# Reshaping a two-helix minibinder against a DUF1844 protein

We started with a 64-residue minibinder whose two helices lay against a DUF1844 domain-containing protein from a Planctomycetota bacterium. All the structures and outcomes here were computed, with designs judged at the modelled interface, and none was measured.

Target sequence: MACILPTLLHRASKGVIMSDASSALPEANFLTFCSGLCTQALMQLGEVPFPDSGQRQENLPFARYTIDILCILREKTQGNLTQEERSYLDAAIEDLQTRMAQKQS

Starting binder: ETIMEKFHKHFMKFLKSLIELIEKSSEGEDPEKKRELIKQTAKNVYLNGLTNYITKVLKKELKQ

Here is the predicted structure of the unmutated complex.
Amino acid sequence: MACILPTLLHRASKGVIMSDASSALPEANFLTFCSGLCTQALMQLGEVPFPDSGQRQENLPFARYTIDILCILREKTQGNLTQEERSYLDAAIEDLQTRMAQKQS
Amino acid sequence: ETIMEKFHKHFMKFLKSLIELIEKSSEGEDPEKKRELIKQTAKNVYLNGLTNYITKVLKKELKQ
Repeated sequence: MACILPTLLHRASKGVIMSDASSALPEANFLTFCSGLCTQALMQLGEVPFPDSGQRQENLPFARYTIDILCILREKTQGNLTQEERSYLDAAIEDLQTRMAQKQS
Repeated sequence: ETIMEKFHKHFMKFLKSLIELIEKSSEGEDPEKKRELIKQTAKNVYLNGLTNYITKVLKKELKQ
């Protein structure tokens, strides 16, 4: 089955590169920022491989730190998020804390 | 195998795992929004991961 990344790379090689130099960067929005942190926590929990090594590694102190940052973000943004943003952040923190608890049992 | 080919191989392992995890844990969500978020997240992780990988390669090549 074709992966999303090969499709994106193929499109870039077809000339979209000339008009999309800045499109190699992620969009600067709250959901993308939070999703990046969530993915970092998943790597640190050993749930997905690290992209630089291709290896799974658990580092629970780092995962706890990253989850704590997400919790701080949720608190500091209280009352200022769209419903979509709040729902994502709540679900992400709950999922990560559940995974963390499973690693510590 | 080139430096970039090796990194891309590692990144594809990561991306496959991330997609499988998201598909298992997010039933019923809007598929278009999910794909867009995966794309943006992949770009973010790609940049960070490539930076880390290049840094590791350079440290190895610059040893005394």

On the binder's first helix, Phe14 rested against target Thr39, Met43, Val48 and Pro51, while Phe7 and His10 met the loop around target Asp52. The second helix lay along the target's Ser23 to Glu27 stretch and the helix bearing Ser35. Its Lys33 and Lys56 formed salt bridges with target Glu84 and Asp52, respectively.

A script chose the replacements, always in the binder. Each design was built on and compared with the baseline, the best design up to that point.

## 1. Thr41Tyr, Lys43Ser and Val45Phe

We begin on the second helix. Thr41 hydrogen-bonded to target Ser35, Lys43 to the backbone of target Ser23, and Val45 nestled against target Thr39, Met43 and Pro51.

Predicted affinity was far lower, with no reliable pose, so the starting design remained the baseline. Two new rings may have crowded the interface, though the shortened side chain at 43 could also have mattered.

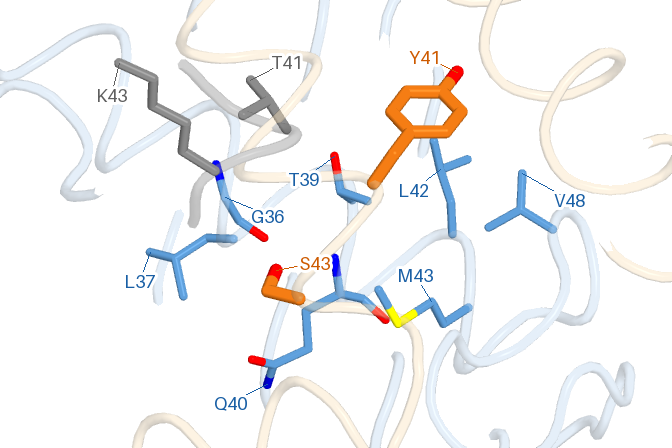
Lys43Ser and Thr41Tyr are overlaid on the baseline pose near target Thr39 and Met43, with old side chains gray, new ones orange and target residues blue. These views use one predicted model apiece and draw its polar contacts as dashes; the text follows the consensus of the predictions, so the two can differ.

## 2. His10Asn, Ser17Ala and Asn44Gln

His10 hydrogen-bonded to the backbone of target Asp52. Ser17 touched target Val48 and Pro49 and hydrogen-bonded to Arg56, while Asn44 leaned on target Pro26.

This design was predicted to bind more tightly and became the baseline. Asn10 and Gln44 kept their predecessors' contacts, and Ala17 kept the packing without the hydrogen bond. A methyl group may suit those nonpolar neighbours, and alanine favours helices, but no single replacement can take the credit.

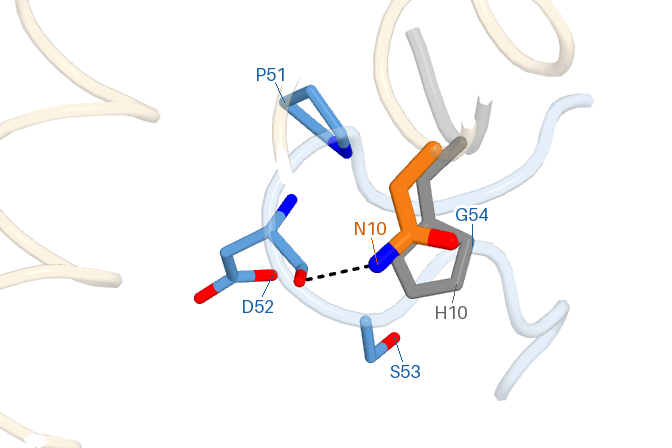
His10Asn is shown beside target Pro51, Asp52, Ser53 and Gly54.

## 3. Ser25Arg

Ser25, on the first helix, had no consistent contact with the target.

Arginine here was expected to reduce affinity sharply, and the binder could not be placed with confidence. The contacts offer no explanation.

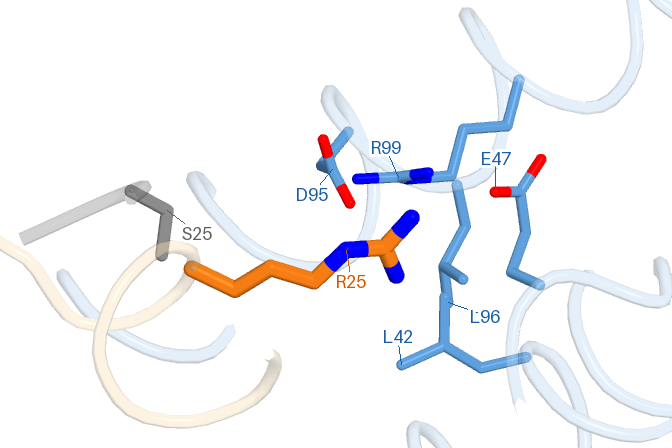
Ser25Arg is overlaid on the baseline pose near target Leu42, Glu47, Asp95 and Arg99.

## 4. Gln44His

Back on the second helix, Gln44 rested on target Pro26.

With histidine, predicted binding was much weaker. The pose shifted, and His44 only grazed target Pro26 and Gly36. Perhaps a rigid ring fitted poorly where the amides of asparagine and glutamine had both found a place.

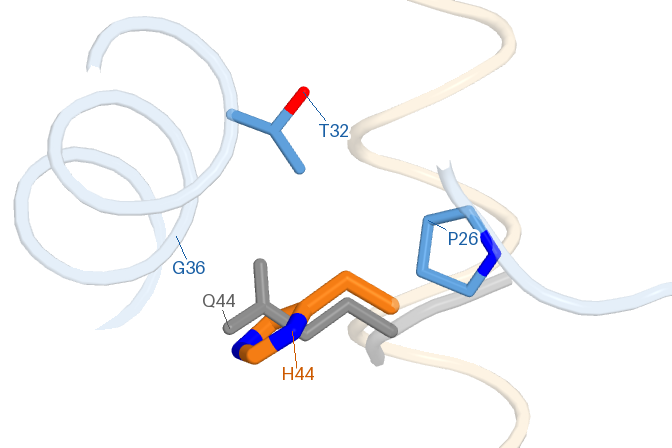
Gln44His is shown with target Pro26, Thr32 and Gly36.

## 5. Lys43Val

Besides bonding to the backbone of target Ser23, Lys43 lay across target Leu25 and Pro26.

Predicted affinity fell a long way. Val43 kept only the Pro26 contact, and binder Gln40 traded its hydrogen bond to the target's Glu27 backbone for one to Thr32. Lysine offers a long nonpolar stem with a hydrogen-bond donor at the tip, and this loop probably benefited from both.

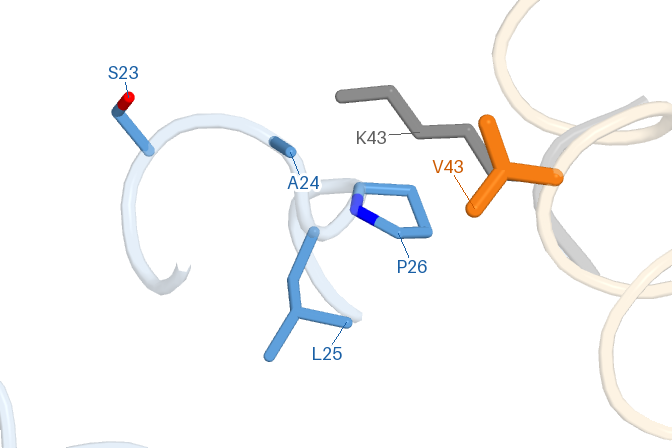
Lys43Val is shown against target Ser23, Ala24, Leu25 and Pro26.

## 6. Phe7Leu

Early in the first helix, Phe7 lay against target Asp52.

Leucine was predicted to be very harmful, and no dependable pose emerged. Since it is also hydrophobic, the ring's size or flat shape may have been what counted.

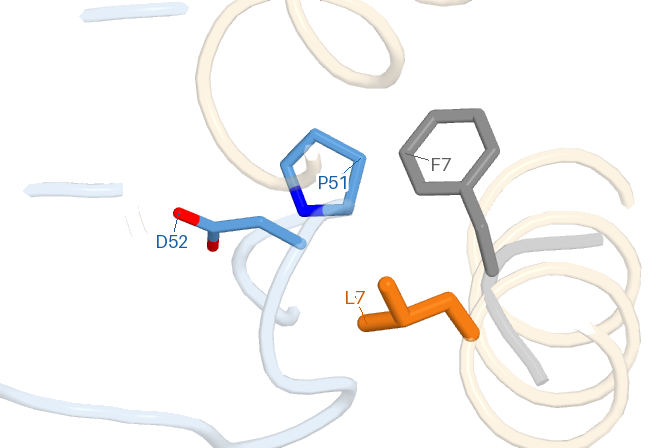
Phe7Leu is overlaid on the baseline pose beside target Pro51 and Asp52.

## 7. Leu37Ile

Leu37 sat among target Leu31, Ser35 and Tyr88. What happened with its isomer?

The design was predicted to bind far more weakly. Ile37 reached only Tyr88, and binder Asn10 stopped packing against target Asp52. Isoleucine branches closer to the backbone, which probably kept it from filling the same space.

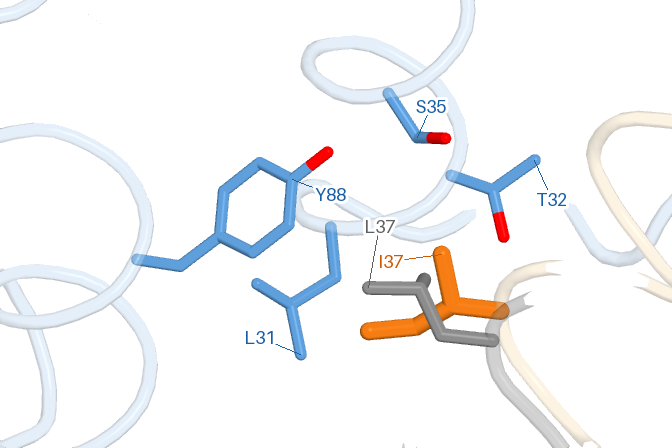
Leu37Ile is shown among target Leu31, Thr32, Ser35 and Tyr88.

## 8. Asn10Gln, Phe11Met and Leu21Asn

Asn10 bonded to the backbone of target Asp52, Phe11 just brushed target Pro51, and Leu21 touched target Leu42 and Arg99.

Together these replacements were expected to reduce affinity greatly, and they left the pose uncertain. Making position 21 polar or lengthening the amide at 10 could have contributed.

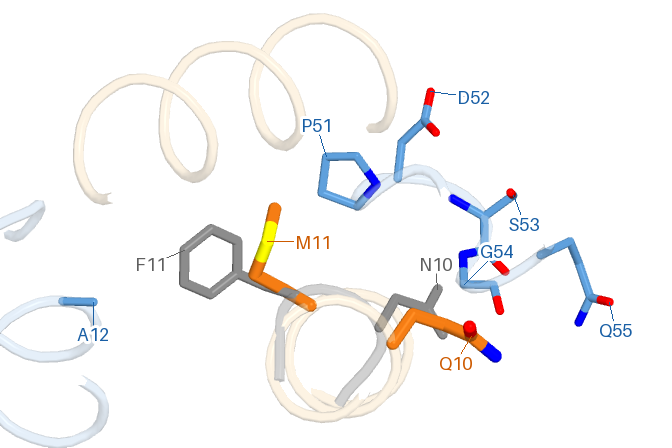
Asn10Gln and Phe11Met are overlaid on the baseline pose near target Pro51 to Gln55.

## 9. Ile38Tyr, Thr41Gln and Gln44His

Ile38 made no lasting target contact, Thr41 bonded to target Ser35, and Gln44 met target Pro26.

Predicted affinity was much lower, without a trustworthy pose. His44 had already fared badly alone, so this told us little about the other two.

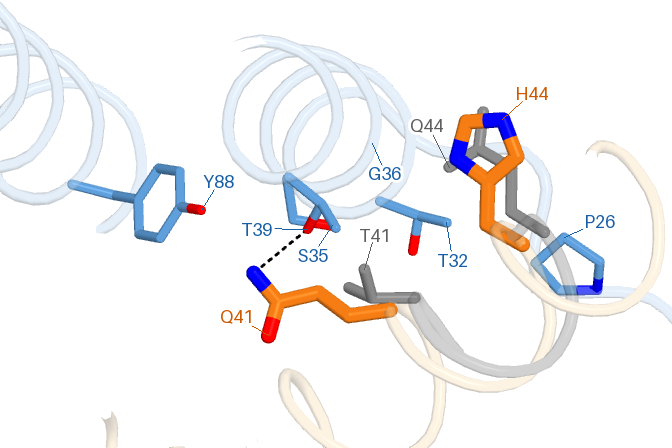
Thr41Gln and Gln44His are shown near target Pro26, Thr32, Ser35 and Thr39.

## 10. Phe7Met, Phe14Tyr and Lys43Val

Phe7 touched target Asp52, Phe14 covered the patch around target Met43 and Val48, and Lys43 held the target's Ser23 backbone.

Predicted binding weakened severely, and the binder's placement was unclear. Val43 and the lost ring at 7 echoed earlier setbacks, leaving the effect of tyrosine's hydroxyl unknown.

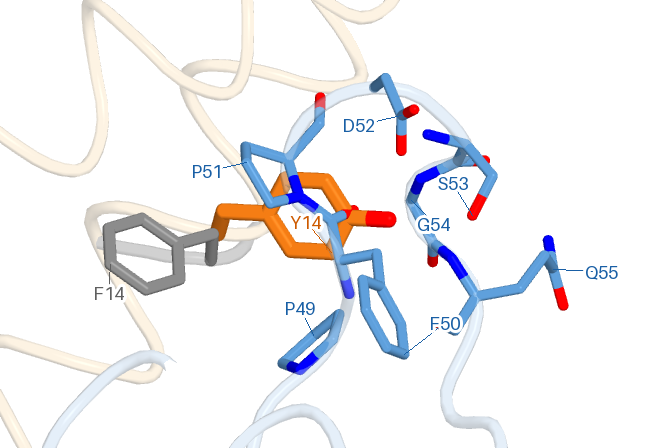
Phe14Tyr is overlaid on the baseline pose along target Pro49 to Gln55.

## 11. Phe7Arg

This replacement put a positive charge in place of the ring that touched the acidic target Asp52.

It was predicted to be strongly harmful, yielding no credible pose. As with leucine, the missing ring is a plausible cause, and an opposite charge nearby did not make up for it.

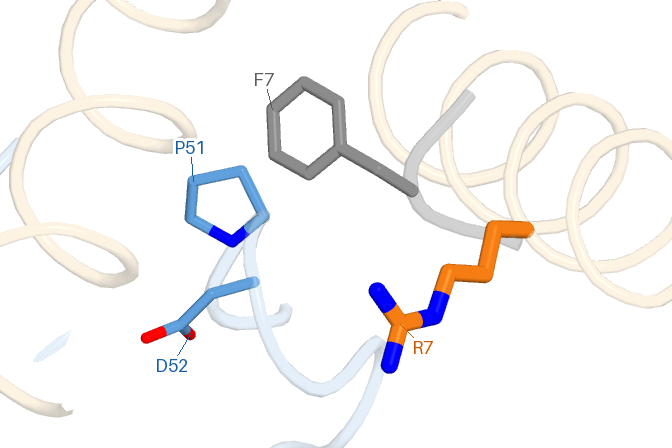
Phe7Arg is overlaid on the baseline pose next to target Pro51 and Asp52.

## 12. Phe11Leu, Arg35Glu and Lys43Tyr

Phe11 skimmed target Pro51, Arg35 touched target Ile4, and Lys43 lay along target Ser23 to Pro26.

We saw far lower predicted affinity and an unresolved pose. Losing Lys43 may again have mattered, though the charge reversal and the smaller side chain at 11 cannot be excluded.

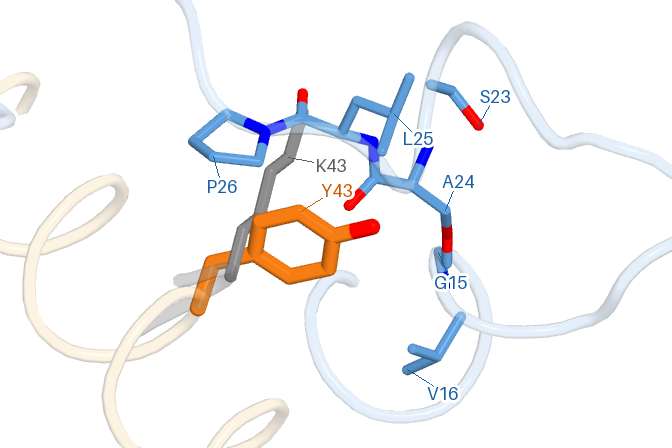
Lys43Tyr is overlaid on the baseline pose near target Ser23 to Pro26.

## 13. Asn10Lys, Gln44Asn and Tyr53Phe

Asn10 and Tyr53 both met target Asp52, while Gln44 touched target Pro26.

The combination was predicted to bind much more weakly, with no convincing pose. Asn44 had been accommodated in the starting design, so suspicion falls more on the two replacements around Asp52.

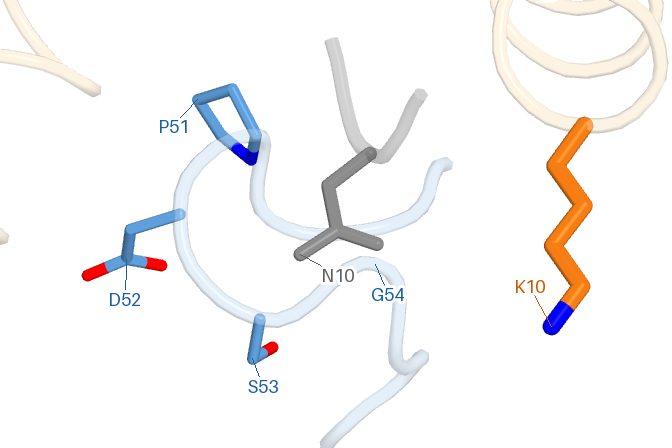
Asn10Lys is overlaid on the baseline pose beside target Pro51 to Gly54.

## 14. Asn10Thr, Lys39Glu and Gln40Met

Asn10 and Gln40 hydrogen-bonded to the target backbone at Asp52 and Glu27, respectively. Lys39 sat near the similarly charged target Arg11.

A large drop in affinity was predicted, and the pose was in doubt. Any relief of charge repulsion may have been outweighed by removing two hydrogen-bonding amides.

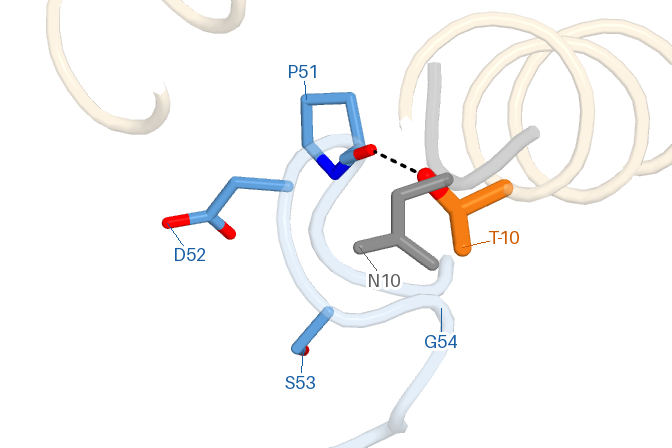
Asn10Thr is shown with target Pro51, Asp52, Ser53 and Gly54.

## 15. Leu37Phe

Here an aromatic ring replaced the leucine lodged among target Leu31, Ser35 and Tyr88.

Predicted binding was far weaker. Phe37 touched Ser35 and Tyr88 but missed Leu31, and binder Leu47 lost target Leu25, although binder Lys43 and Gln44 gained contacts. Isoleucine had also missed Leu31, suggesting that this site favoured leucine's particular shape.

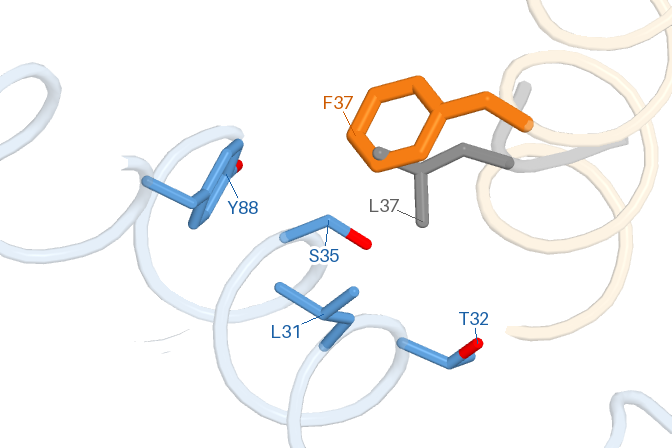
Leu37Phe is shown among target Leu31, Thr32, Ser35 and Tyr88.

## 16. Phe11Tyr, Phe14Gln and Lys56Tyr

Phe11 lightly touched target Pro51, Phe14 covered the neighbouring nonpolar patch, and Lys56 paired with target Asp52.

These replacements were predicted to be very harmful, and no pose was secure. Giving up both a well-packed ring and a salt bridge could explain this, but their shares are unknown.

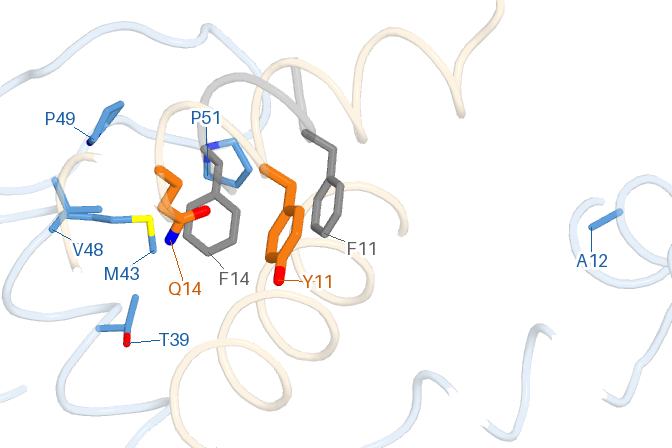
Phe14Gln and Phe11Tyr are shown near target Thr39, Met43, Val48 and Pro51.

## 17. Leu18Phe

One helical turn beyond Phe14, Leu18 only just reached target Thr39, Leu42 and Val48.

Phenylalanine was expected to enhance affinity, and this design became the baseline. Phe18 settled against Thr39, and binder Lys13 gained a contact with target Gly54. The larger side chain probably filled space that leucine had left open.

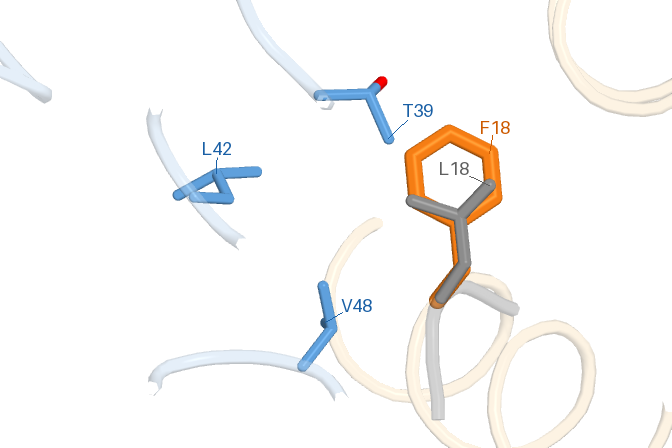
Leu18Phe is shown with target Thr39, Leu42 and Val48.

## 18. Leu15Ile, Ala17Ile and Glu36Leu

In this baseline, Leu15 had no regular target contact, Ala17 sat against target Val48 and Pro49, and Glu36 lay near the similarly charged target Glu27.

Predicted affinity was far lower and the pose unreliable, so the baseline stood. Isoleucine may have been too bulky where serine and alanine had fitted, though it was never tried alone.

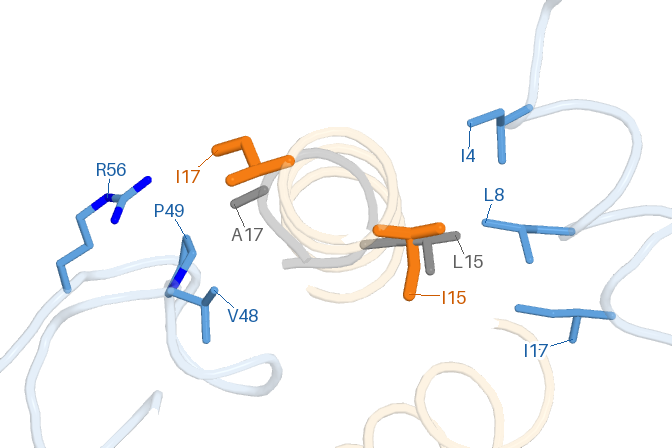
Ala17Ile and Leu15Ile are overlaid on the baseline pose near target Ile4, Leu8, Val48 and Pro49.

## The resulting binder

Design 17 was the best overall, carrying His10Asn, Ser17Ala, Asn44Gln and Leu18Phe. Its interface was modelled with confidence, and it was predicted to bind far more tightly than the starting design.

Final binder: ETIMEKFHKNFMKFLKAFIELIEKSSEGEDPEKKRELIKQTAKQVYLNGLTNYITKVLKKELKQ

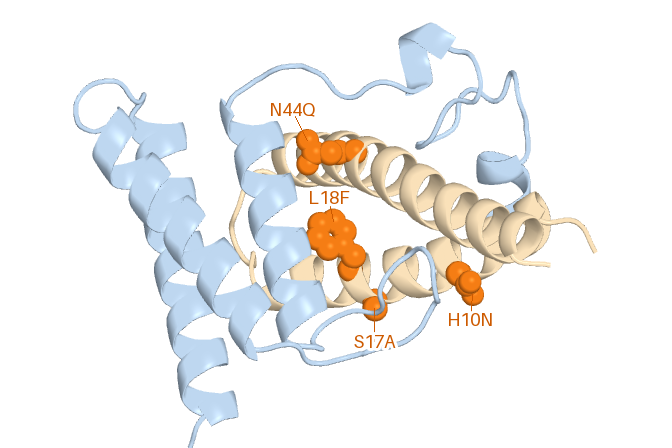
The whole final complex is shown with the target pale blue, the binder pale orange and the side chains that differ from the start as orange spheres.

## What this target wants

On the binder's first helix, the predictions favoured phenylalanine at 7, against target Asp52, and at 18, against target Thr39. The best design also kept Phe14 on the nonpolar patch, with a small Ala17 beside it and Asn10 bonding to the target backbone. Those three positions were only varied in combinations, so their preferences are less certain.

On the second helix, the predictions favoured leucine at 37, lysine at 43 to reach the target's Ser23 backbone, and an amide at 44 beside target Pro26. Hydrogen bonds from binder Gln40 and Thr41 and salt bridges from binder Lys33 and Lys56 persisted, though none was tested alone.

The predictions argued against removing the ring at 7, reshaping Leu37, shortening Lys43, or placing histidine at 44 or arginine at 25. Even conservative replacements at established contacts could be costly, while the one isolated predicted gain came from enlarging a hydrophobic side chain that had scarcely reached the target.